User: A surface crowded with lysines and arginines, with hydrophobic side chains among them, asks a binder to accommodate both charge and grease. Here that surface belongs to cytochrome C from Sulfuricellaceae.

The target sequence is: MMIRRLPLLLLACLTLASCGHSEVDTHQGQPVTKRKQMFKEILQSFEPMGMAVRGRRPYDKDQFLQHALTLQTLSTQPWQYFTPDSNYSPTRAKPDVWGKPVEFKQAQQKFVDATAKLAASAKTGDLDVIRHDFHAVEDSCKACHQQFRGIPH

The starting minibinder, 82 residues long, is: MTFKEAVKLLLEKLRELIKKYLKNPEKYKELFEIYKKFAEEKADSNDDLWELVYDFNYAFGIPFDDLFEAYYDVVVEYHKEQ

In silico complex, binder last:
Amino acid sequence: MMIRRLPLLLLACLTLASCGHSEVDTHQGQPVTKRKQMFKEILQSFEPMGMAVRGRRPYDKDQFLQHALTLQTLSTQPWQYFTPDSNYSPTRAKPDVWGKPVEFKQAQQKFVDATAKLAASAKTGDLDVIRHDFHAVEDSCKACHQQFRGIPH
Amino acid sequence: MTFKEAVKLLLEKLRELIKKYLKNPEKYKELFEIYKKFAEEKADSNDDLWELVYDFNYAFGIPFDDLFEAYYDVVVEYHKEQ
């Protein structure tokens, strides 16, 4: 009875470890996990604005402004987690993130600047200007991803 | 619907957009299967599905408006049931 319980506990621990953590980040400071979390938070602000801009949800000036300000605040934060030692699986970052740092910084700055402009237009409540500035943020995401983000493998 | 069912629904909508926009969709079959496998195995939240939309614009050149229409149709339906 006691012998059966001991092997079952060991097997359960091994099974849980095998099933549950192919994505566990054991690197010091967990930079890949942290930047993925920062991009998730960016999306949580960006997605509701996209719904409003595309007419899938009614536009609410105060709610949209809250998201735009949160996005602007978040826009400077993921870059600290692209450390030189953070090019490891499961990153989708291309080697050029580290091999072309000036171009990567320029792509970051385009995004930061676009979010600041969107936050400014969101304060006005002028939906035509807001749509233009939202699409500029969207285009900055695409431009960075085309150069610096690989396909999943 | 479940999140896994939402992933499958989005992938089917994205496959139809490939057929709509690409002259030779069979040329892209292997690339689509790479994204399909990744989404089915690794996606665990709406932000993973939103990132897939960007991947499809980048990889296949499908316009953002059509891609986000597909995304928002799936996401709205999933959240109604949550």
């Amino acid at each position: 009875m006691m012998i059966r319980r001991l092997p079952l506990l060991l097997l359960a621990c091994l099974t849980l470890a095998s099933c549950g953590h192919s994505e566990v980040d054991t690197h010091q400071g967990q930079p890949v996990t942290k930047r993925k979390q920062m991009f998730k938070e960016i999306l949580q602000s960006f997605e509701p604005m996209g719904m409003a801009v595309r007419g899938r949800r009614p536009y609410d000036k105060d709610q949209f402004l809250q998201h735009a300000l949160t996005l602007q605040t978040l826009s400077t934060q993921p870059w600290q987690y692209f450390t030189p030692d953070s090019n490891y699986s499961p990153t989708r970052a291309k080697p050029d993130v580290w091999g072309k740092p000036v171009e990567f910084k320029q792509a970051q700055q385009k995004f930061v600047d676009a979010t600041a402009k969107l936050a400014a237009s969101a304060k006005t409540g002028d939906l035509d200007v807001i749509r233009h500035d939202f699409h500029a943020v969207e285009d900055s995401c695409k431009a960075c991803h085309q150069q610096f983000r690989g396909i999943p493998h | 619907m479940t999140f896994k069912e939402a992933v499958k629904l989005l992938l089917e909508k994205l496959r139809e957009l490939i057929k709509k926009y690409l002259k030779n969709p069979e040329k892209y079959k292997e690339l689509f299967e790479i994204y399909k496998k990744f989404a089915e195995e690794k996606a665990d939240s709406n932000d993973d599905l939103w990132e897939l939309v960007y991947d499809f614009n980048y990889a296949f050149g499908i316009p953002f408006d059509d891609l986000f229409e597909a995304y928002y149709d799936v996401v709205v339906e999933y959240h109604k049931e949550q």

How are its variants compared?

Advisor: Each step adds mutations to the template, the best design so far, and is judged against it. All structures and outcomes here are computed, not measured.

User: The first step changes the binder's Y to F at position 58 and F to L at position 68. Y58 in helix 3 rests on target Q146, and F68 in helix 4 on target R54. Where does this variant stand?

Advisor: Level with the template in the prediction, so neither mutation is kept. F58 touches target H145 and Q146, while L68 still meets R54. Neither the hydroxyl at 58 nor the ring at 68 seems essential.

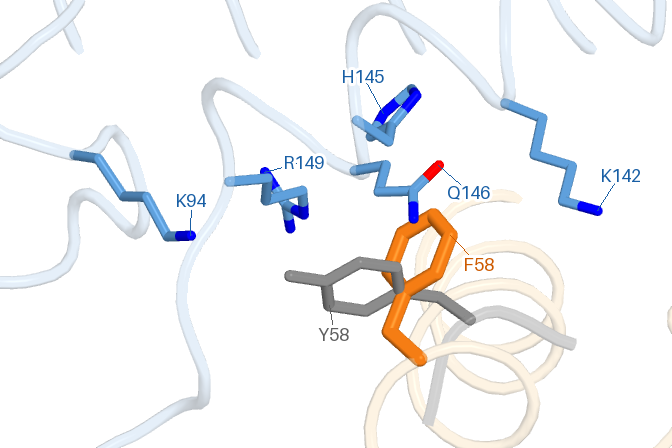
Y to F at position 58, with the old side chain gray, the new one orange, and target residues including H145 and Q146 blue. These views use one predicted model apiece and draw its polar contacts as dashes; only those that persist from model to model count as bonds in the text.

User: Take D to Y at position 47, in helix 3, where the aspartate lies against target K40 and L43. If built, would it beat the template?

Advisor: Most likely yes, the prediction says, and it becomes the template. Y47 keeps those neighbours and reaches target K36 and F39. Its broad ring probably covers hydrophobic surface, including the lysines' carbon stems, that aspartate cannot.

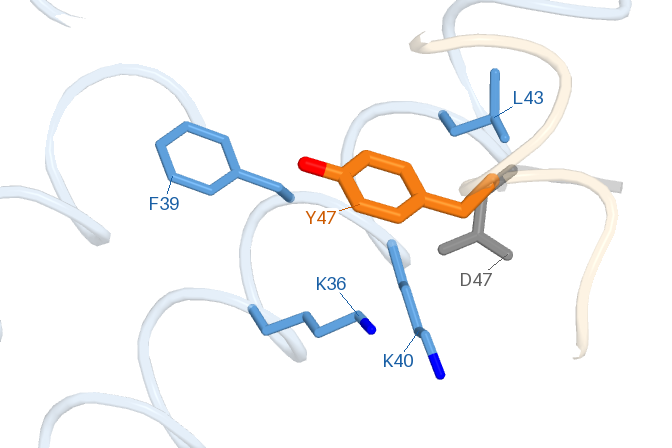
D to Y at position 47, beside target K36, F39, K40 and L43.

User: Where does Y to N at position 35 land? This helix 2 tyrosine leans on I151 and P152 in a target loop.

Advisor: Below the template in predicted binding, so Y35 stays. N35 finds no steady partner, the binder shifts, and the salt bridge from its E51 to target R149 disappears. Asparagine is probably too short and polar for this nonpolar patch.

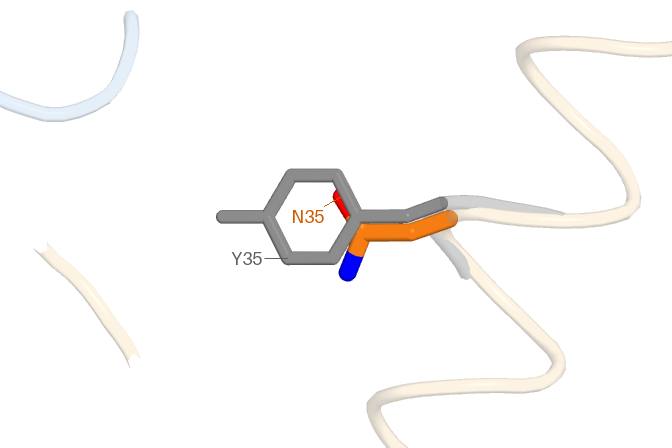
Y to N at position 35, with the old binder overlaid on the new pose.

User: Now combine F to Y at position 38, Y to F at position 54 and H to E at position 79. F38 touches target P152, Y54 meets C141, K142 and H145, and H79 grazes E47. Does the binder hold on any differently?

Advisor: Yes, it is predicted to hold on better, and all three carry forward. Y38 stays on P152, F54 sits against target F46, C141 and H145, and E79 comes near the like-charged E47. Shedding a hydroxyl may suit the nonpolar surroundings of position 54, but no single mutation can take the credit.

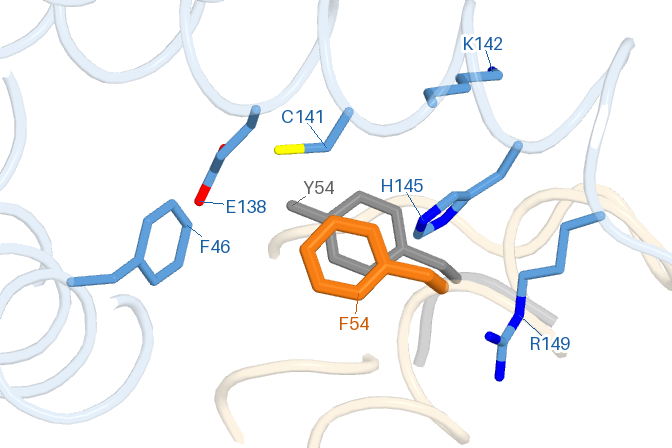
Y to F at position 54, among target F46, C141, K142 and H145.

User: Consider Y to A at position 47 with D to A at position 65. Y47 covers target K36, F39, K40 and L43, and D65 pairs with target R54. Is this variant worse at binding?

Advisor: Yes, it is predicted to be far worse, and is dropped. A47 reaches only target L43 and Q44, and A65 has no lasting contact. Losing the ring and losing the salt bridge may both matter, in unknown shares.

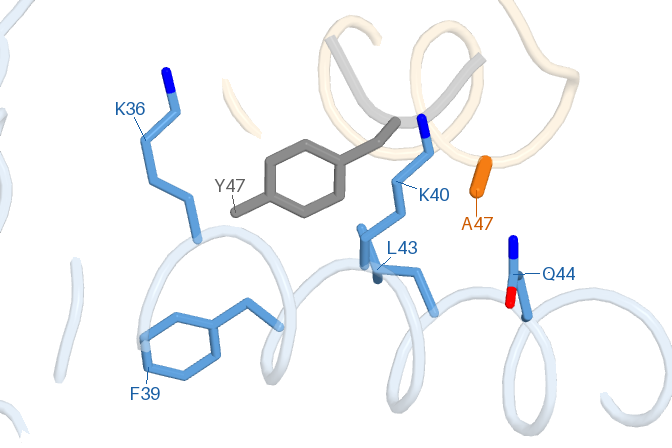
Y to A at position 47, near target K36, F39, L43 and Q44.

User: Helix 3 takes W to F at position 50, E to Q at position 51 and F to L at position 54. W50 contacts target L43 and F46, E51 pairs with R149, and F54 meets F46, C141 and H145. Where does that stand?

Advisor: Level with the template as modelled, so nothing is kept. F50 and L54 both touch L43 and F46, while Q51 gives up the salt bridge. The binder shifts, bringing its F68 and Y71 onto target M51, which may offset the losses.

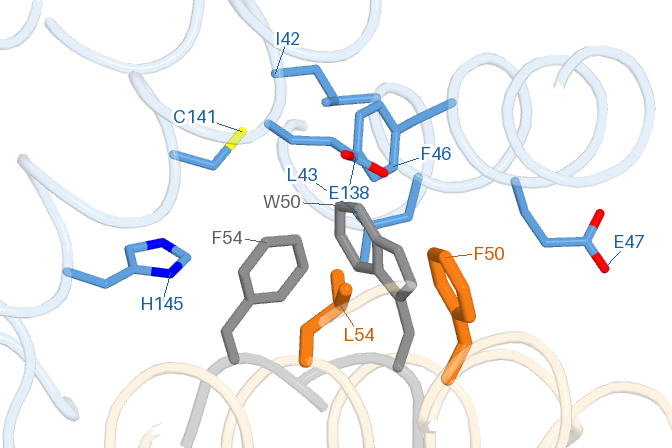
W to F at position 50 and F to L at position 54, with target L43, F46, C141 and H145.

User: Suppose we make Y to W at position 47 and Y to H at position 71. Y47 lies across target K36, F39, K40 and L43, while Y71 rests on target E47 and hydrogen-bonds to it. Would that beat the template?

Advisor: Probably not; they are predicted to be even, and the template stands. The pose moves, but W47 covers the same residues and H71 keeps the hydrogen bond. Each seems to preserve its predecessor's main role.

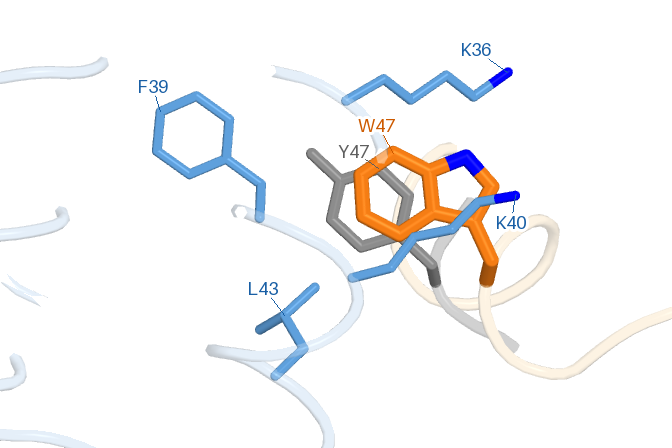
Y to W at position 47, against target K36, F39, K40 and L43.

User: Where do L to M at position 31 and D to T at position 55 land together? L31 touches target I151, and D55 bridges target R92 and R149.

Advisor: Below the template, by prediction, so both are discarded. M31 has no steady contact, T55 only brushes I151, and the binder shifts, taking its Y35 and Y38 off target P152. Removing a negative charge between arginines is a plausible cause, though M31 may contribute.

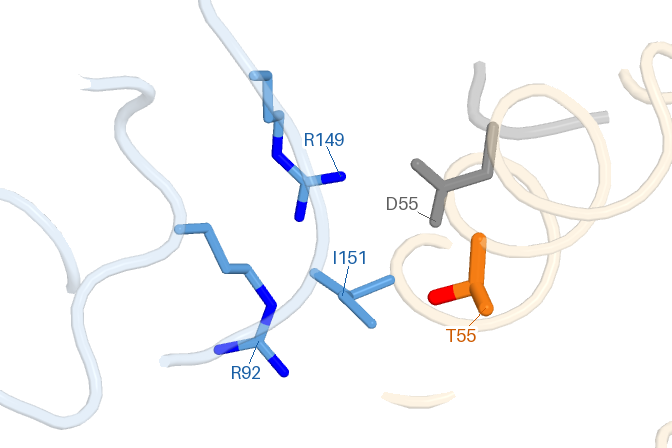
D to T at position 55, with target R92, R149 and I151.

User: Next come Y to N at position 58 and V to E at position 76. Y58 sits on target Q146, and V76 hardly reaches target M51 and R56. Does the hold change?

Advisor: Yes, the predicted hold improves, and this becomes the template. N58 stays against Q146 and hydrogen-bonds to target K142, while E76 forms a salt bridge with R56. Both offer polar partners to basic side chains, and either could explain the gain.

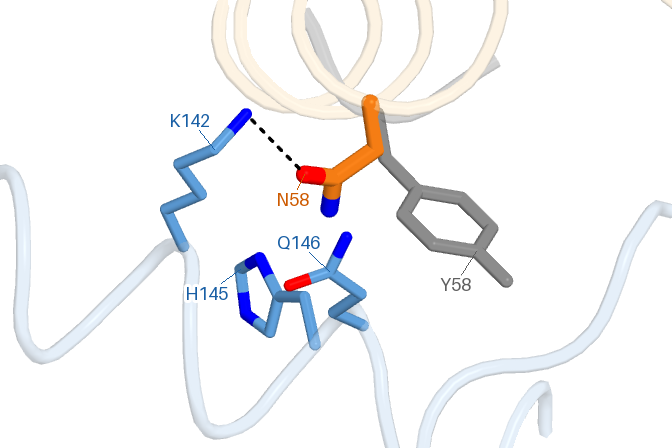
Y to N at position 58, near target K142, H145 and Q146.

User: Helix 4 takes E to L at position 69, Y to L at position 72 and D to N at position 73. Both acids pair with target R56, and Y72 lies on M51 and R56. Is binding worse?

Advisor: No, it is computed to be comparable, and the template is unchanged. L69 skims R56, L72 keeps the tyrosine's neighbours, and N73 hydrogen-bonds to R56. With binder E76 still present, that arginine may not need the other acids.

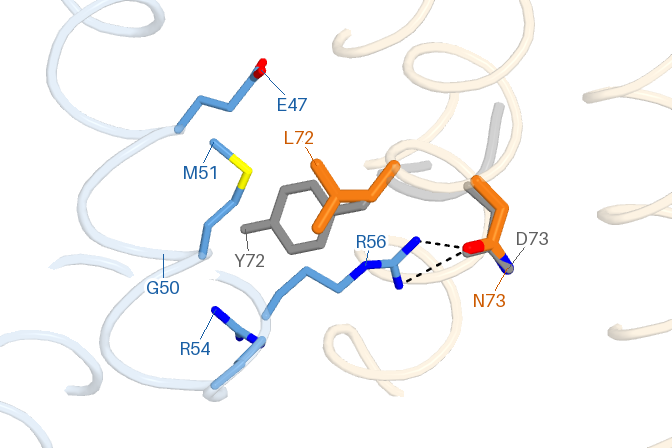
Y to L at position 72 and D to N at position 73, with target M51, R54 and R56.

User: Where does Y to Q at position 47 stand by itself? It replaces the ring spanning target K36, F39, K40 and L43.

Advisor: Behind the template in the prediction, so Y47 remains. Q47 touches K40 and L43 but misses K36 and F39, much as aspartate does. That suggests the tyrosine's advantage comes from its ring, beyond simply removing a charge.

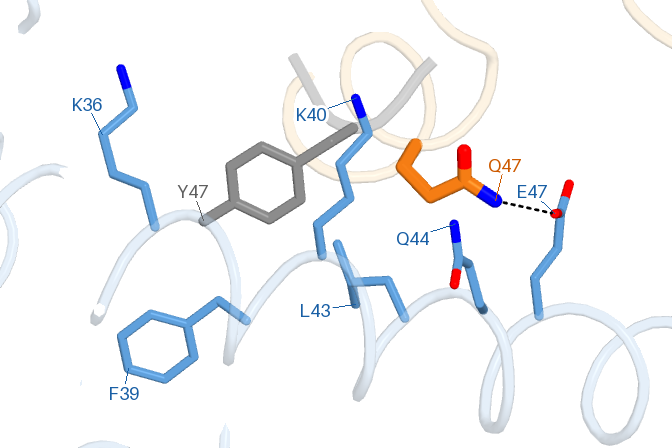
Y to Q at position 47, facing target K36, F39, K40 and L43.

User: Would W to V at position 50 beat the template? The tryptophan presses on target L43 and F46.

Advisor: Most likely yes, going by the prediction, and V50 is adopted. It touches target L43 and E47. Binder Y47 trades K36 and F39 for target Q44, and binder Y72 gains a hydrogen bond to the backbone of target G50. A smaller residue may let the helices settle differently, though the contacts alone do not explain the gain.

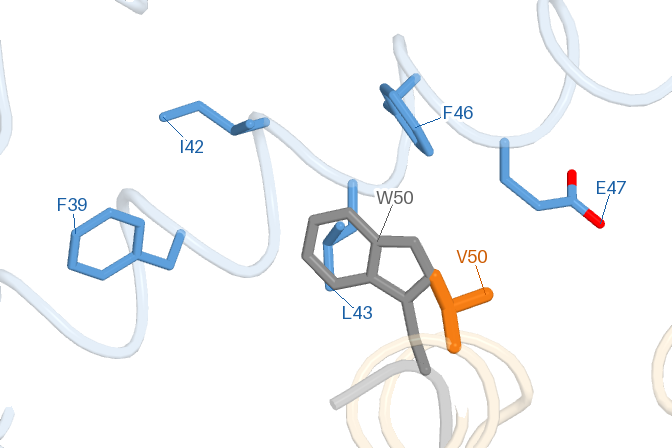
W to V at position 50, beside target L43, F46 and E47.

User: Try Y to S at position 38, V to Y at position 50 and E to Y at position 76. Y38 meets target P152, V50 touches L43 and E47, and E76 pairs with R56. Where does this land?

Advisor: Below the template as computed, so none is kept. S38 still touches P152, Y50 adds target F46, and Y76 has no steady partner. The lost salt bridge or the renewed bulk at 50 could be responsible, but neither is isolated.

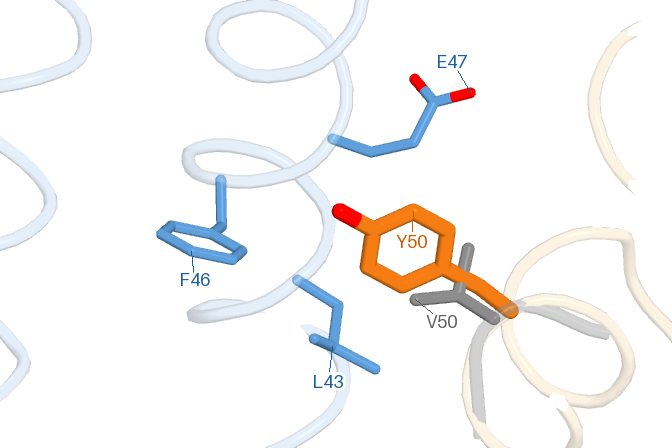
V to Y at position 50, with target L43, F46 and E47.

User: Binder E51 lies on target L43 and pairs with R149. Does E to D at position 51 alter the hold?

Advisor: Not really; the predicted hold is the same, and E51 stays. The shorter D51 loses L43 but keeps the salt bridge, so the extra reach seems dispensable.

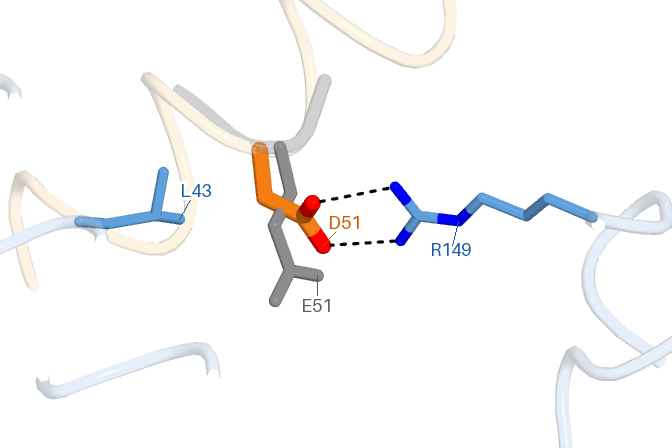
E to D at position 51, with target L43 and R149.

User: Is Y to F at position 35 worse at binding? The tyrosine rests on target I151 and P152.

Advisor: No, the predictions are comparable, and the template keeps Y35. F35 makes the same contacts. Set beside the asparagine result, this suggests that the ring matters and the hydroxyl adds little.

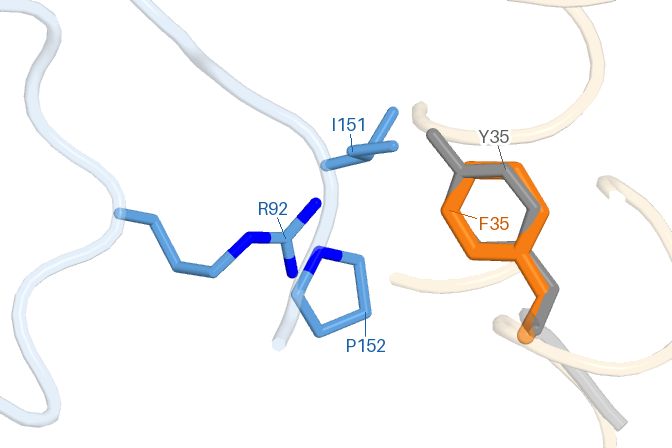
Y to F at position 35, near target R92, I151 and P152.

User: Pair Y to Q at position 38 with Y to H at position 71. Y38 touches target P152, and Y71 lies against target E47 with a hydrogen bond. Where does the pair stand?

Advisor: Level in predicted binding, so neither is adopted. Q38 still meets P152 and H71 still bonds to E47, so these roles apparently do not require tyrosine.

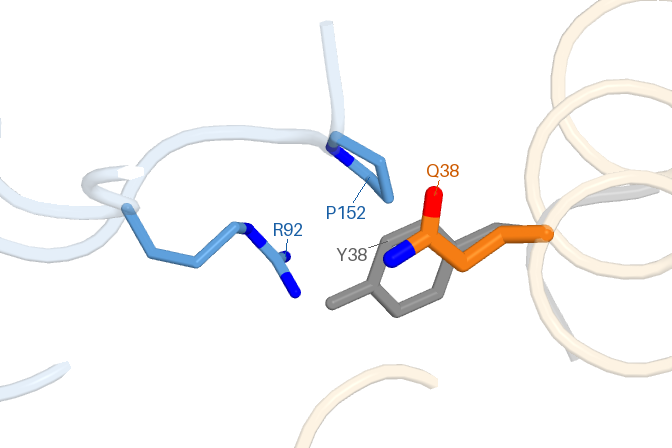
Y to Q at position 38, with target R92 and P152.

User: Which design is best overall?

Advisor: The template carrying Y38, Y47, V50, F54, N58, E76 and E79. It is predicted to bind far better than the start, with a confidently modelled interface.

Its sequence is: MTFKEAVKLLLEKLRELIKKYLKNPEKYKELFEIYKKYAEEKADSNYDLVELVFDFNNAFGIPFDDLFEAYYDVVEEYEKEQ

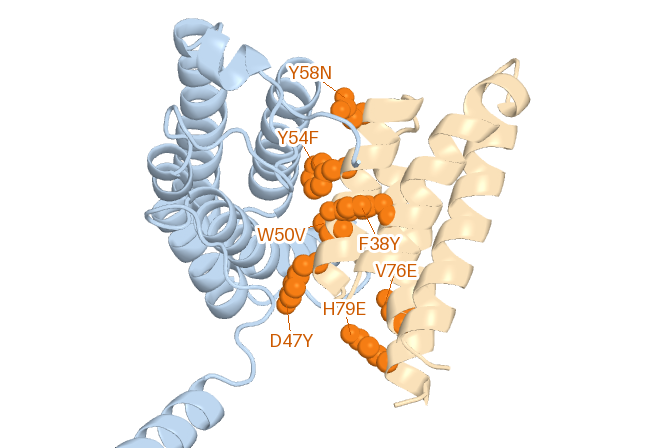
The final complex, with the target pale blue, the binder pale orange, and side chains that differ from the start as orange spheres.

User: What does this target want from a binder?

Advisor: The predictions favor aromatic rings at binder position 35, against target I151 and P152, and at 47, along the helix bearing target L43. At 50 they prefer compact valine to tryptophan. Single mutations support all three choices. With less certainty, they favor nonpolar F54 against target F46, C141 and H145, and polar N58 near H145 and Q146.

Around that packing, the best model matches binder acids to target arginines: E51 to R149, D55 to R92 and R149, D65 to R54, E76 to R56, and E79 to R57. A hydrogen-bond donor at binder position 71 meets target E47, while positions 38, 68, 69, 72 and 73 appear tolerant of change.

The predictions argue against replacing the rings at 35 or 47 with small or polar side chains, and against great bulk at 50. Variants lacking the acid at 55, 65 or 76 also fall behind when it is removed from the template, though each carries other mutations too.